# Editing an antibody against mouse Stard4

Our target is mouse StAR-related lipid transfer protein 4, or Stard4, a sterol carrier. The site combines a lysine-rich strand, one face of a helix and neighbouring loops.

Here is the target: ASISTKLQNTLIQYHSIKEDEWRVAKKVKDVTVWRKPSEEFNGYLYKAQGVMDDVVNNVIDHIRPGPWRLDWDRLMTSLDVLEHFEENCCVMRYTTAGQLLNIISPREFVDFSYTVGYEEGLLSCGVSVEWSETRPEFVRGYNHPCGWFCVPLKDSPSQSLLTGYIQTDLRGMIPQSAVDTAMASTLANFYSDLRKGLR

And here is our starting antibody Fv: VH: QVQLQESGPGLVKPSQTLSLTCTVSGYSISSDYYWGWIRQHPGKGLEWIGSIYHSGSTYYNPSLKSLVTISADTSKNQFSLKLSSVTAADTAVYYCAREVDYYDSEGYMDVWGQGTTVTVSS VL: DIQMTQSPSSVSASVGDRVTITCKASQGINSYLAWYQQKPGKAPEPLIYAASYLQSGVPSRFSGSGSGTDFTLTISSLQPEDFATYYCQQSYSTPFTFGQGTKLEIK

Predicted starting complex, target first:
């Protein structure tokens, strides 16, 4: 309860950051990715935004932990729900594929996930938690508070506006330029892959 | 392995519609990737026209958007370009290409067709 | 639209020479830059993506560097098959745009 409330409030704070604090990092296929220095770690807080051709509930159901995530998200290679608290929150462990000729080797994350109402839509947010079990084939990364806001498009109710805030510490010994390239590209491609999966 | 081959008329009259088809072998267009068209003008270099995902999602160069249509026929493993109201400025070598949609190399053309010359002339 | 400007427009060199080609973007594009090689009568072929990562099968004498607005393609020791025209392309934003090309000729 306390963790979920703090997480929600942090994401709402990020959603209030003024436009002039952001710098564009990538802008392709009707998706814009911005970034600014993170206050949580030595890295960037990324923001992404784009329109989805589906209603809020279906968009968020494909993002939150559930049966469809591995069907569309090509970066995510596995997803296990480790603890289930309520229908809207859990602890999950997921893994990611290598990137940039494996300069970024496969990672694993153990995240608390929480989904809640936001205005006429939904917020699905998360943060990494401590988990003692490690596996040698993965580097354990850390997601600082992150999440996806999804609200209906005012003049087009069959569409929604999806806005994400992501700040991931990939850990390990990775050149910063490789991290910066991979993060913005990952966010842009998230939208492409999700659009393919919603059909 | 993967091969792309352009086909269509080499000569088109002004104001007509240019229509080209790209046939893909060694890979299914209904799998991953975007499928794109690029043209090369004499002396002006390369210009991205647009890309399509096999389910019909398209992204066009804004300078051509009102004139261009890209479509896909997954049953024939083909995708096509139509450019309406052509002028002499549309004379170019036209290439089809596979556009990478993998995270770290997105937007890069990793396989190209051999190109077909289209001349717009009276 | 982001304009990509290459220099020089052409360069004459001998087998064994080291050649450097530059590409400048009209605004920052981070590291979202690719290089292509085009031989006469042929389609462009991929060389480098994300500014510095070699495409599979590309010889190690090719290297790329740069970020932001200024990028460089270097061929450390020219071979006969390297005489071609080279293009850069940004993938930072759509529409994707290309440099005007740099022709590398035999001296």
């Amino acid at each position: 309860a306390s963790i979920s409330t703090k997480l929600q409030n942090t994401l709402i704070q990020y959603h209030s950051i003024k436009e002039d604090e952001w710098r564009v990092a990538k802008k392709v296929k009707d998706v814009t990715v911005w970034r600014k220095p993170s206050e949580e770690f030595n890295g960037y807080l990324y923001k992404a935004q784009g329109v989805m051709d589906d209603v809020v509930n279906n968009v968020i159901d494909h993002i939150r932990p559930g049966p469809w995530r591995l069907d569309w998200d090509r970066l995510m290679t596995s997803l296990d729900v480790l603890e289930h608290f309520e229908e809207n929150c859990c602890v999950m462990r997921y893994t990611t594929a290598g990137q940039l000729l494996n300069i970024i080797s496969p990672r694993e994350f153990v995240d608390f996930s929480y989904t809640v109402g936001y205005e006429e839509g939904l917020l699905s947010c998360g943060v990494s938690v401590e988990w003692s079990e490690t596996r040698p084939e993965f580097v354990r990364g850390y997601n600082h508070p992150c999440g996806w806001f999804c609200v209906p498009l005012k003049d087009s109710p069959s569409q929604s506006l999806l806005t994400g805030y992501i700040q991931t510490d990939l850990r390990g010994m990775i050149p910063q330029s490789a991290v910066d390239t991979a993060m913005a590209s990952t966010l842009a491609n998230f939208y492409s892959d999700l659009r393919k999966g919603l059909r | 392995q993967v091969q792309l081959q352009e086909s269509g008329p080499g000569l088109v009259k002004p104001s007509q519609t240019l229509s080209l088809t790209c046939t893909v072998s060694g890979y299914s267009i209904s799998s991953d990737y975007y499928w794109g068209w690029i043209r090369q003008h004499p002396g002006k270099g390369l210009e991205w026209i647009g890309s399509i995902y096999h389910s019909g999602s398209t992204y066009y160069n804004p300078s051509l958007k009102s004139l261009v249509t890209i479509s896909a026929d997954t049953s024939k493993n083909q995708f096509s370009l139509k450019l309406s109201s052509v002028t002499a400025a549309d004379t170019a070598v036209y290439y089809c290409a596979r556009e990478v949609d993998y995270y770290d190399s997105e937007g890069y053309m990793d396989v190209w067709g051999q190109g077909t010359t289209v001349t717009v002339s009276s | 639209d982001i304009q990509m400007t290459q220099s020089p427009s052409s360069v004459s060199a001998s087998v064994g020479d080291r050649v450097t080609i530059t590409c400048k973007a009209s605004q920052g594009i981070n590291s979202y830059l690719a290089w292509y090689q085009q031989k006469p009568g042929k389609a462009p072929e991929p060389l480098i993506y994300a500014a510095s990562y070699l495409q599979s099968g590309v010889p190690s004498r090719f290297s790329g560097s740069g970020s932001g607005t200024d990028f460089t393609l270097t061929i450390s020791s020219l071979q006969p098959e390297d005489f071609a025209t080279y293009y850069c392309q940004q993938s930072y934003s759509t529409p994707f745009t290309f440099g005007q090309g740099t022709k590398l000729e035999i001296k």

Numbering is sequential along each chain. Antibody residues are labelled heavy or light; all others are the target's. The site offers positive charges at Lys26, Lys29, Arg74 and Lys196, polar groups at Thr181 and Asn189, and a hydrophobic patch at Leu100 and Leu101.

Each mutant is made from, and compared with, the best design so far, which we call the parent sequence. All structures and outcomes are computed, and none has been measured.

## Heavy p.Asp32Gly / heavy p.Asp101Glu / light p.Phe96Tyr

After these three edits, the predicted affinity for the target is far lower. Heavy Gly32 gives up a salt bridge to Arg74, while light Tyr96 adds a hydrogen bond to Lys29. Heavy Glu101 still bridges Arg74 and Lys196, but its longer side chain sits near the negative Asp193. We cannot yet say which change is costly.

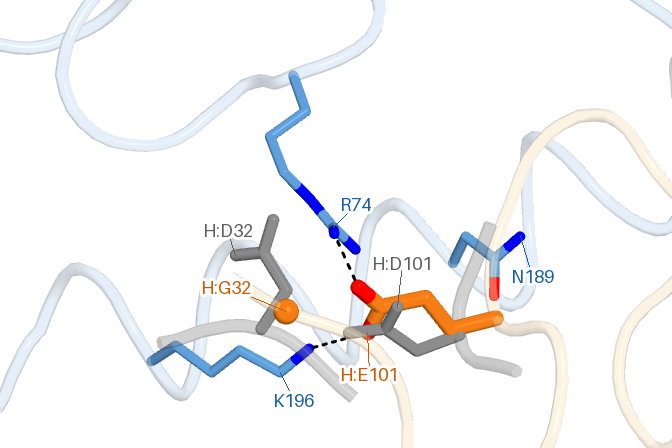
Heavy p.Asp101Glu/p.Asp32Gly beside Arg74, Asn189 and Lys196, with old side chains gray, new ones orange and target residues blue. Here and below, any dashes link polar atoms that lie close in one sampled model; the text follows the consensus of the predictions, so the two can differ.

## Heavy p.Asp101Thr / heavy p.Tyr103Gln / light p.Tyr49Arg

The prediction for this mutant: strongly affinity-reducing. It removes the charge behind heavy Asp101's two salt bridges, and the heavy Tyr103 ring that lies against Arg74, Leu75, Thr186 and Asn189. Light Tyr49, in the framework, only grazes Leu101 in the parent sequence. The mutant cannot be placed reliably, so its contacts are unknown.

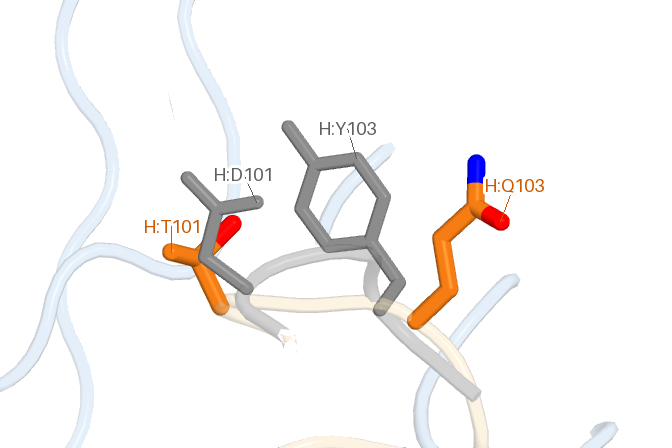
Heavy p.Tyr103Gln/p.Asp101Thr, with the old binder laid onto the new pose.

## Heavy p.Asp101Ile / light p.Ser31Thr / light p.Thr94Val

After these edits, the binder is expected to hold on far more loosely than the parent sequence does. Again, its placement is uncertain. Before editing, light Ser31 brushes Thr181, and light Thr94 hydrogen-bonds to the backbone of Lys27 and Lys29. Heavy Ile101 cannot form salt bridges, a plausible cost, though the light edits may contribute.

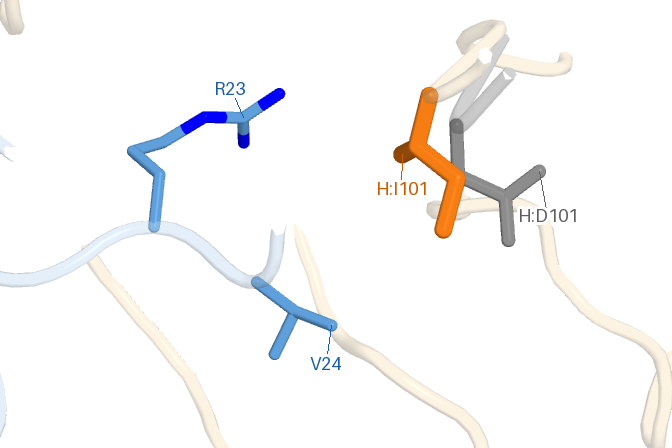
Heavy p.Asp101Ile near Arg23 and Val24, with the old binder laid onto the new pose.

## Heavy p.Asp32Gly / heavy p.Ser105Ala / light p.Phe96Tyr

After this combination, the predicted affinity is about the same, and we keep the parent sequence. Heavy Gly32 again loses the Arg74 bridge, light Tyr96 bonds to Lys29, and heavy position 105 has no lasting contact either way. Two of these edits also appear in our first mutant, which points to heavy Glu101 as the likely problem there.

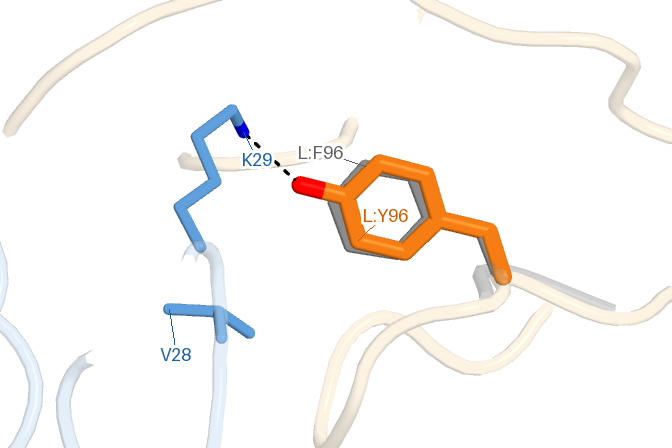
Light p.Phe96Tyr beside Val28 and Lys29.

## Heavy p.Asp32Gly / heavy p.Tyr102Ser / light p.Phe96Tyr

The prediction here: strongly affinity-enhancing. In CDR-H3, the third heavy binding loop, heavy Tyr102 only skims Arg74 and Ala97, whereas serine hydrogen-bonds through its backbone to Asn189. Next door, heavy Tyr103 gains contacts with Ala97, Gly98 and Asn189.

The other two edits behave as in the previous, neutral mutant, so the serine is the likeliest cause, perhaps because shedding the ring lets the loop settle. All three enter the parent sequence.

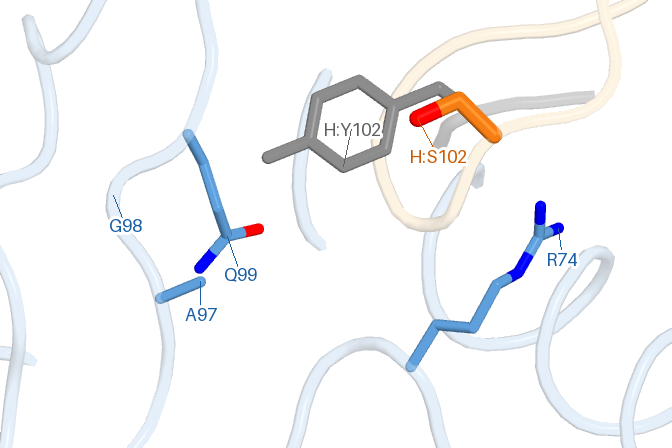
Heavy p.Tyr102Ser with Arg74, Ala97, Gly98 and Gln99.

## Heavy p.Ser102Tyr / heavy p.Ser105Leu

With this pair, the modelled binder holds on far more loosely than the parent sequence does. Heavy Leu105 gains a hydrophobic contact with Leu100, but heavy Tyr102 loses the Asn189 bond, and heavy Asp101 loses its backbone bond to Arg74. The returning ring may be disturbing the loop.

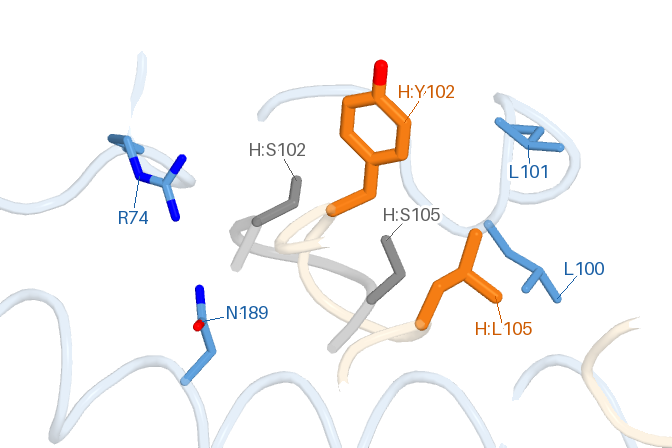
Heavy p.Ser102Tyr/p.Ser105Leu with Arg74, Leu100, Leu101 and Asn189.

## Heavy p.Tyr34Phe / heavy p.Ser102Tyr / light p.Ser91Ala

After these edits, the computed affinity is far lower. Lacking a hydroxyl, heavy Phe34 loses the hydrogen bond to Ser192; it also leaves Lys196 while staying against Lys29. Heavy Tyr102 again drops the Asn189 bond, and heavy Asp101 loses its Lys196 bridge. Light Ala91 keeps its bond to Lys26, which needs only backbone.

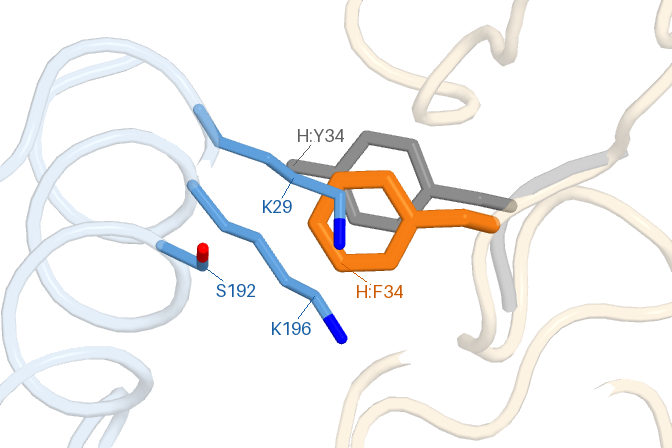
Heavy p.Tyr34Phe with Lys29, Ser192 and Lys196.

## Heavy p.Ser57Asp / heavy p.Ser102Tyr / light p.Ser93Asp

The prediction for this set: strongly affinity-reducing. Yet heavy Tyr102 now lies against Arg74, Thr186, Asn189 and Asp193, heavy Asp57 reaches Lys196, and light Asp93 stays on Lys27. Meanwhile, heavy Tyr34 loses Lys29, Ser192 and Lys196. It seems that a residue can look well seated while the wider interface suffers.

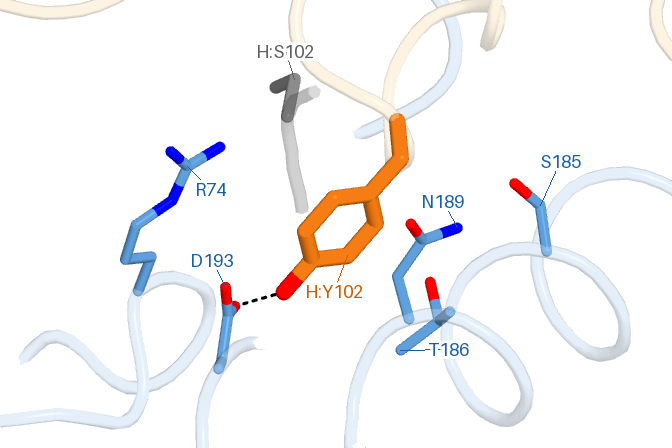
Heavy p.Ser102Tyr among Arg74, Ser185, Thr186, Asn189 and Asp193.

## Heavy p.Ser102Tyr / heavy p.Asp104Tyr

After these two edits, the binder's predicted hold is far looser than that of the parent sequence. Heavy Tyr102 trades the Asn189 bond for contact with Arg74. Heavy Tyr104 rests on Leu100, without the aspartate's hydrogen bond to that residue's backbone or its Gln99 contact. Four mutants now implicate heavy Tyr102, although none tests it alone.

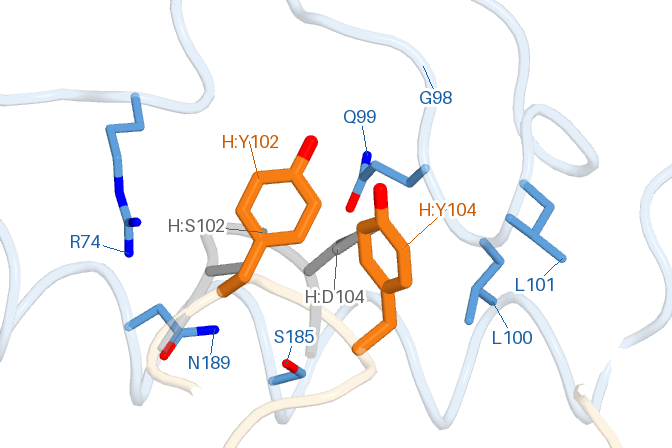
Heavy p.Asp104Tyr/p.Ser102Tyr with Arg74, Gln99, Leu100 and Asn189.

## Heavy p.Ser102Glu / light p.Asn30Tyr / light p.Tyr92Trp

After this trio, the predicted affinity is slightly higher, giving us a new parent sequence. Light Tyr30 exchanges a bond to Ala25's backbone for packing against Asp180 and Thr181. Light Trp92 leaves Val24 and Lys27, bonds to Ala25's backbone and spans Lys26, Thr181 and Ala184. Broad rings plausibly suit this surface between strand and helix.

Heavy Glu102 hardly reaches Arg74, so serine is apparently not essential there. The whole pose also shifts, making credit hard to assign.

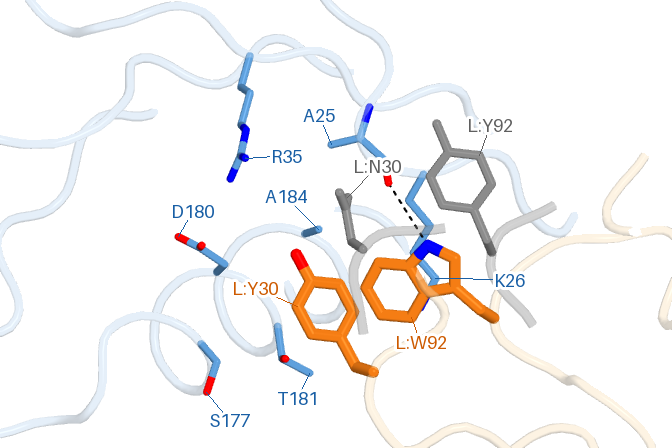
Light p.Tyr92Trp/p.Asn30Tyr with Ala25, Lys26, Asp180, Thr181 and Ala184.

## Heavy p.Tyr59Trp / heavy p.Tyr103Asn

The prediction for this pair: affinity-reducing. Heavy Trp59 stays against Lys29 and Asp30 and bonds to Lys29's backbone, but loses tyrosine's hydrogen bond to Arg195. Heavy Asn103 replaces ring packing on Arg74 and Asn189 with hydrogen bonds. Such bonds compete with water, which may be why they do not compensate.

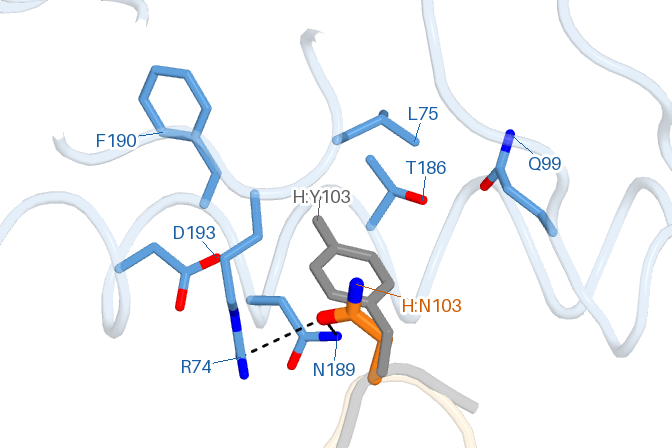
Heavy p.Tyr103Asn with Arg74, Leu75, Asn189 and Asp193.

## Heavy p.Glu102Tyr / light p.Ala50Lys / light p.Trp92Tyr

After these edits, the binder is expected to hold on far more loosely than the parent sequence does. Heavy Tyr102 returns, light position 92 loses the tryptophan spanning Lys26 and the helix, and light Lys50 adds charge where alanine makes no regular contact. No dependable pose emerges, so contacts cannot settle the cause.

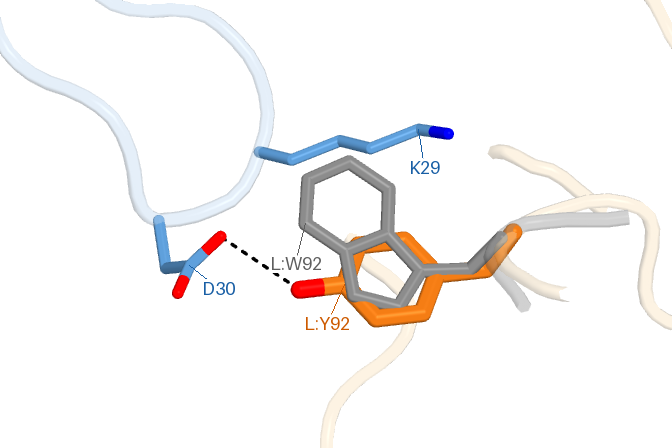
Light p.Trp92Tyr near Lys29 and Asp30, with the old binder laid onto the new pose.

## Heavy p.Ser57Asn / heavy p.Glu106Tyr / light p.Lys24Arg / light p.Tyr53Thr

After these four edits, the computed affinity is about the same, and the parent sequence stands. Heavy Asn57 makes fuller contact with Arg195, and heavy Tyr106 hydrogen-bonds to Lys26 while giving up Asn189. Light Thr53 loses the ring's contact with Leu101, and light position 24 stays outside the interface. Gains and losses may cancel, or each may matter little.

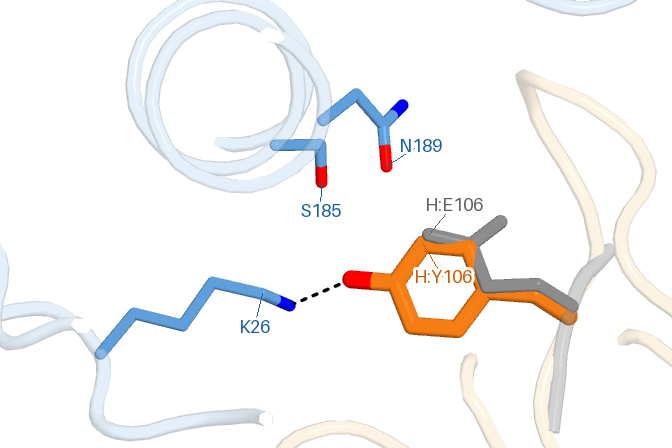
Heavy p.Glu106Tyr with Lys26, Ser185 and Asn189.

## Heavy p.Ser57Asn / heavy p.Ser105Ile / light p.Ala34Val

The prediction this time: slightly affinity-enhancing, and all three edits are carried forward. Heavy Asn57 again settles against Arg195 as heavy Tyr59 loses its bond there, and heavy Tyr103 regains Leu75. Neither heavy position 105 nor light position 34 steadily touches the target, before or after, so the contacts do not clearly explain this small gain.

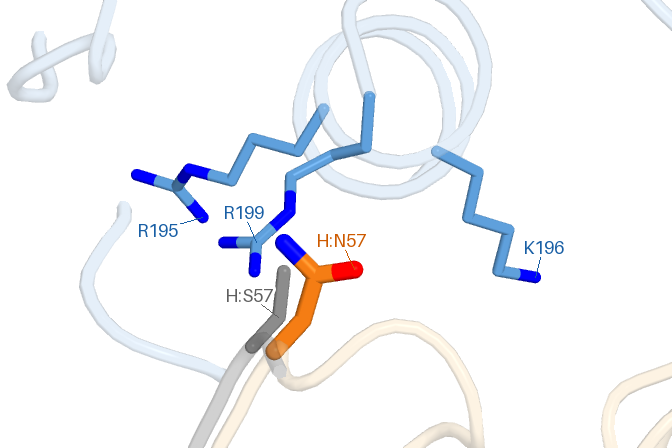
Heavy p.Ser57Asn with Arg195, Lys196 and Arg199.

## Heavy p.Tyr103Ser

After heavy p.Tyr103Ser, the binder is predicted to hold on about as tightly as the parent sequence, which we retain. The ring's packing against Arg74, Leu75 and Asn189 dwindles to glancing contact. Heavy Tyr59 recovers its Arg195 bond, while heavy Glu106 loses a salt bridge to Lys26. The ring thus looks dispensable here, so its removal alone may not explain the earlier drop with heavy p.Tyr59Trp/p.Tyr103Asn.

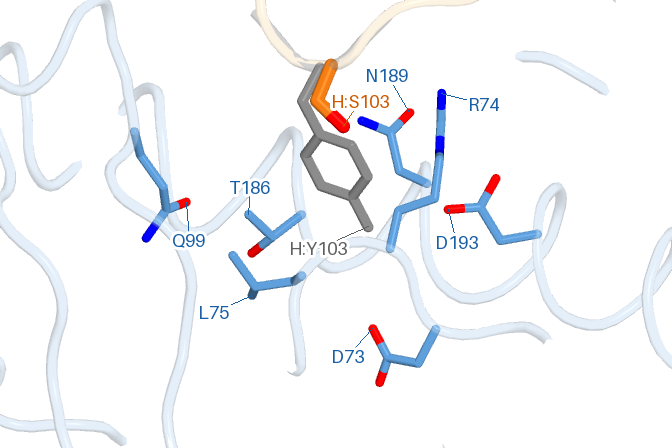
Heavy p.Tyr103Ser with Arg74, Leu75, Thr186 and Asn189.

## What Stard4 asks of a binder

The best design carries heavy p.Asp32Gly/p.Ser57Asn/p.Tyr102Glu/p.Ser105Ile and light p.Asn30Tyr/p.Ala34Val/p.Tyr92Trp/p.Phe96Tyr. Its interface is modelled with confidence, and its predicted binding is far better than at the start.

Here is its sequence: VH: QVQLQESGPGLVKPSQTLSLTCTVSGYSISSGYYWGWIRQHPGKGLEWIGSIYHSGNTYYNPSLKSLVTISADTSKNQFSLKLSSVTAADTAVYYCAREVDEYDIEGYMDVWGQGTTVTVSS VL: DIQMTQSPSSVSASVGDRVTITCKASQGIYSYLVWYQQKPGKAPEPLIYAASYLQSGVPSRFSGSGSGTDFTLTISSLQPEDFATYYCQQSWSTPYTFGQGTKLEIK

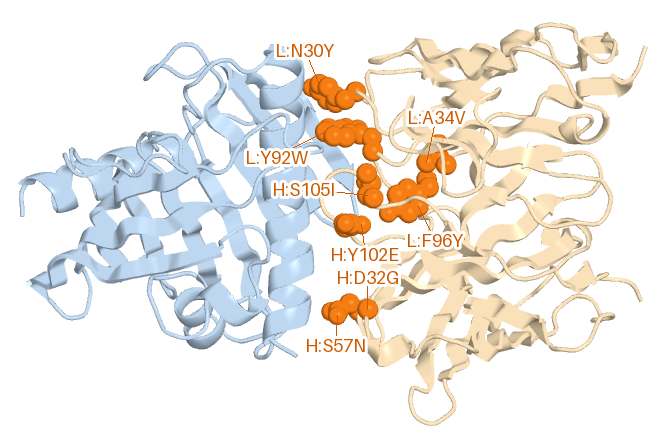
The final complex, with the target pale blue, the binder pale orange and side chains that differ from the start as orange spheres.

The predictions favor acidic side chains facing this site's positive charges. The strongest case is aspartate at heavy 101, bridging Arg74 and Lys196. Heavy Glu99 pairs with Lys29, though no mutant tests it, while heavy Glu106 at Lys26 appears replaceable.

They also favor aromatic rings along the strand and helix: heavy Tyr34, heavy Tyr59 and light Tyr96 around Lys29 and, on the evidence of a slight shared gain, light Tyr30 and light Trp92 around Thr181. Heavy Asp104 holds the backbone of Leu100, whereas heavy position 103 accepts tyrosine or serine.

What they disfavor most consistently, though always alongside other edits, is replacing heavy Asp101, even with glutamate, or restoring tyrosine at heavy 102. That position fares better with serine or glutamate, even when the ring would make more contacts.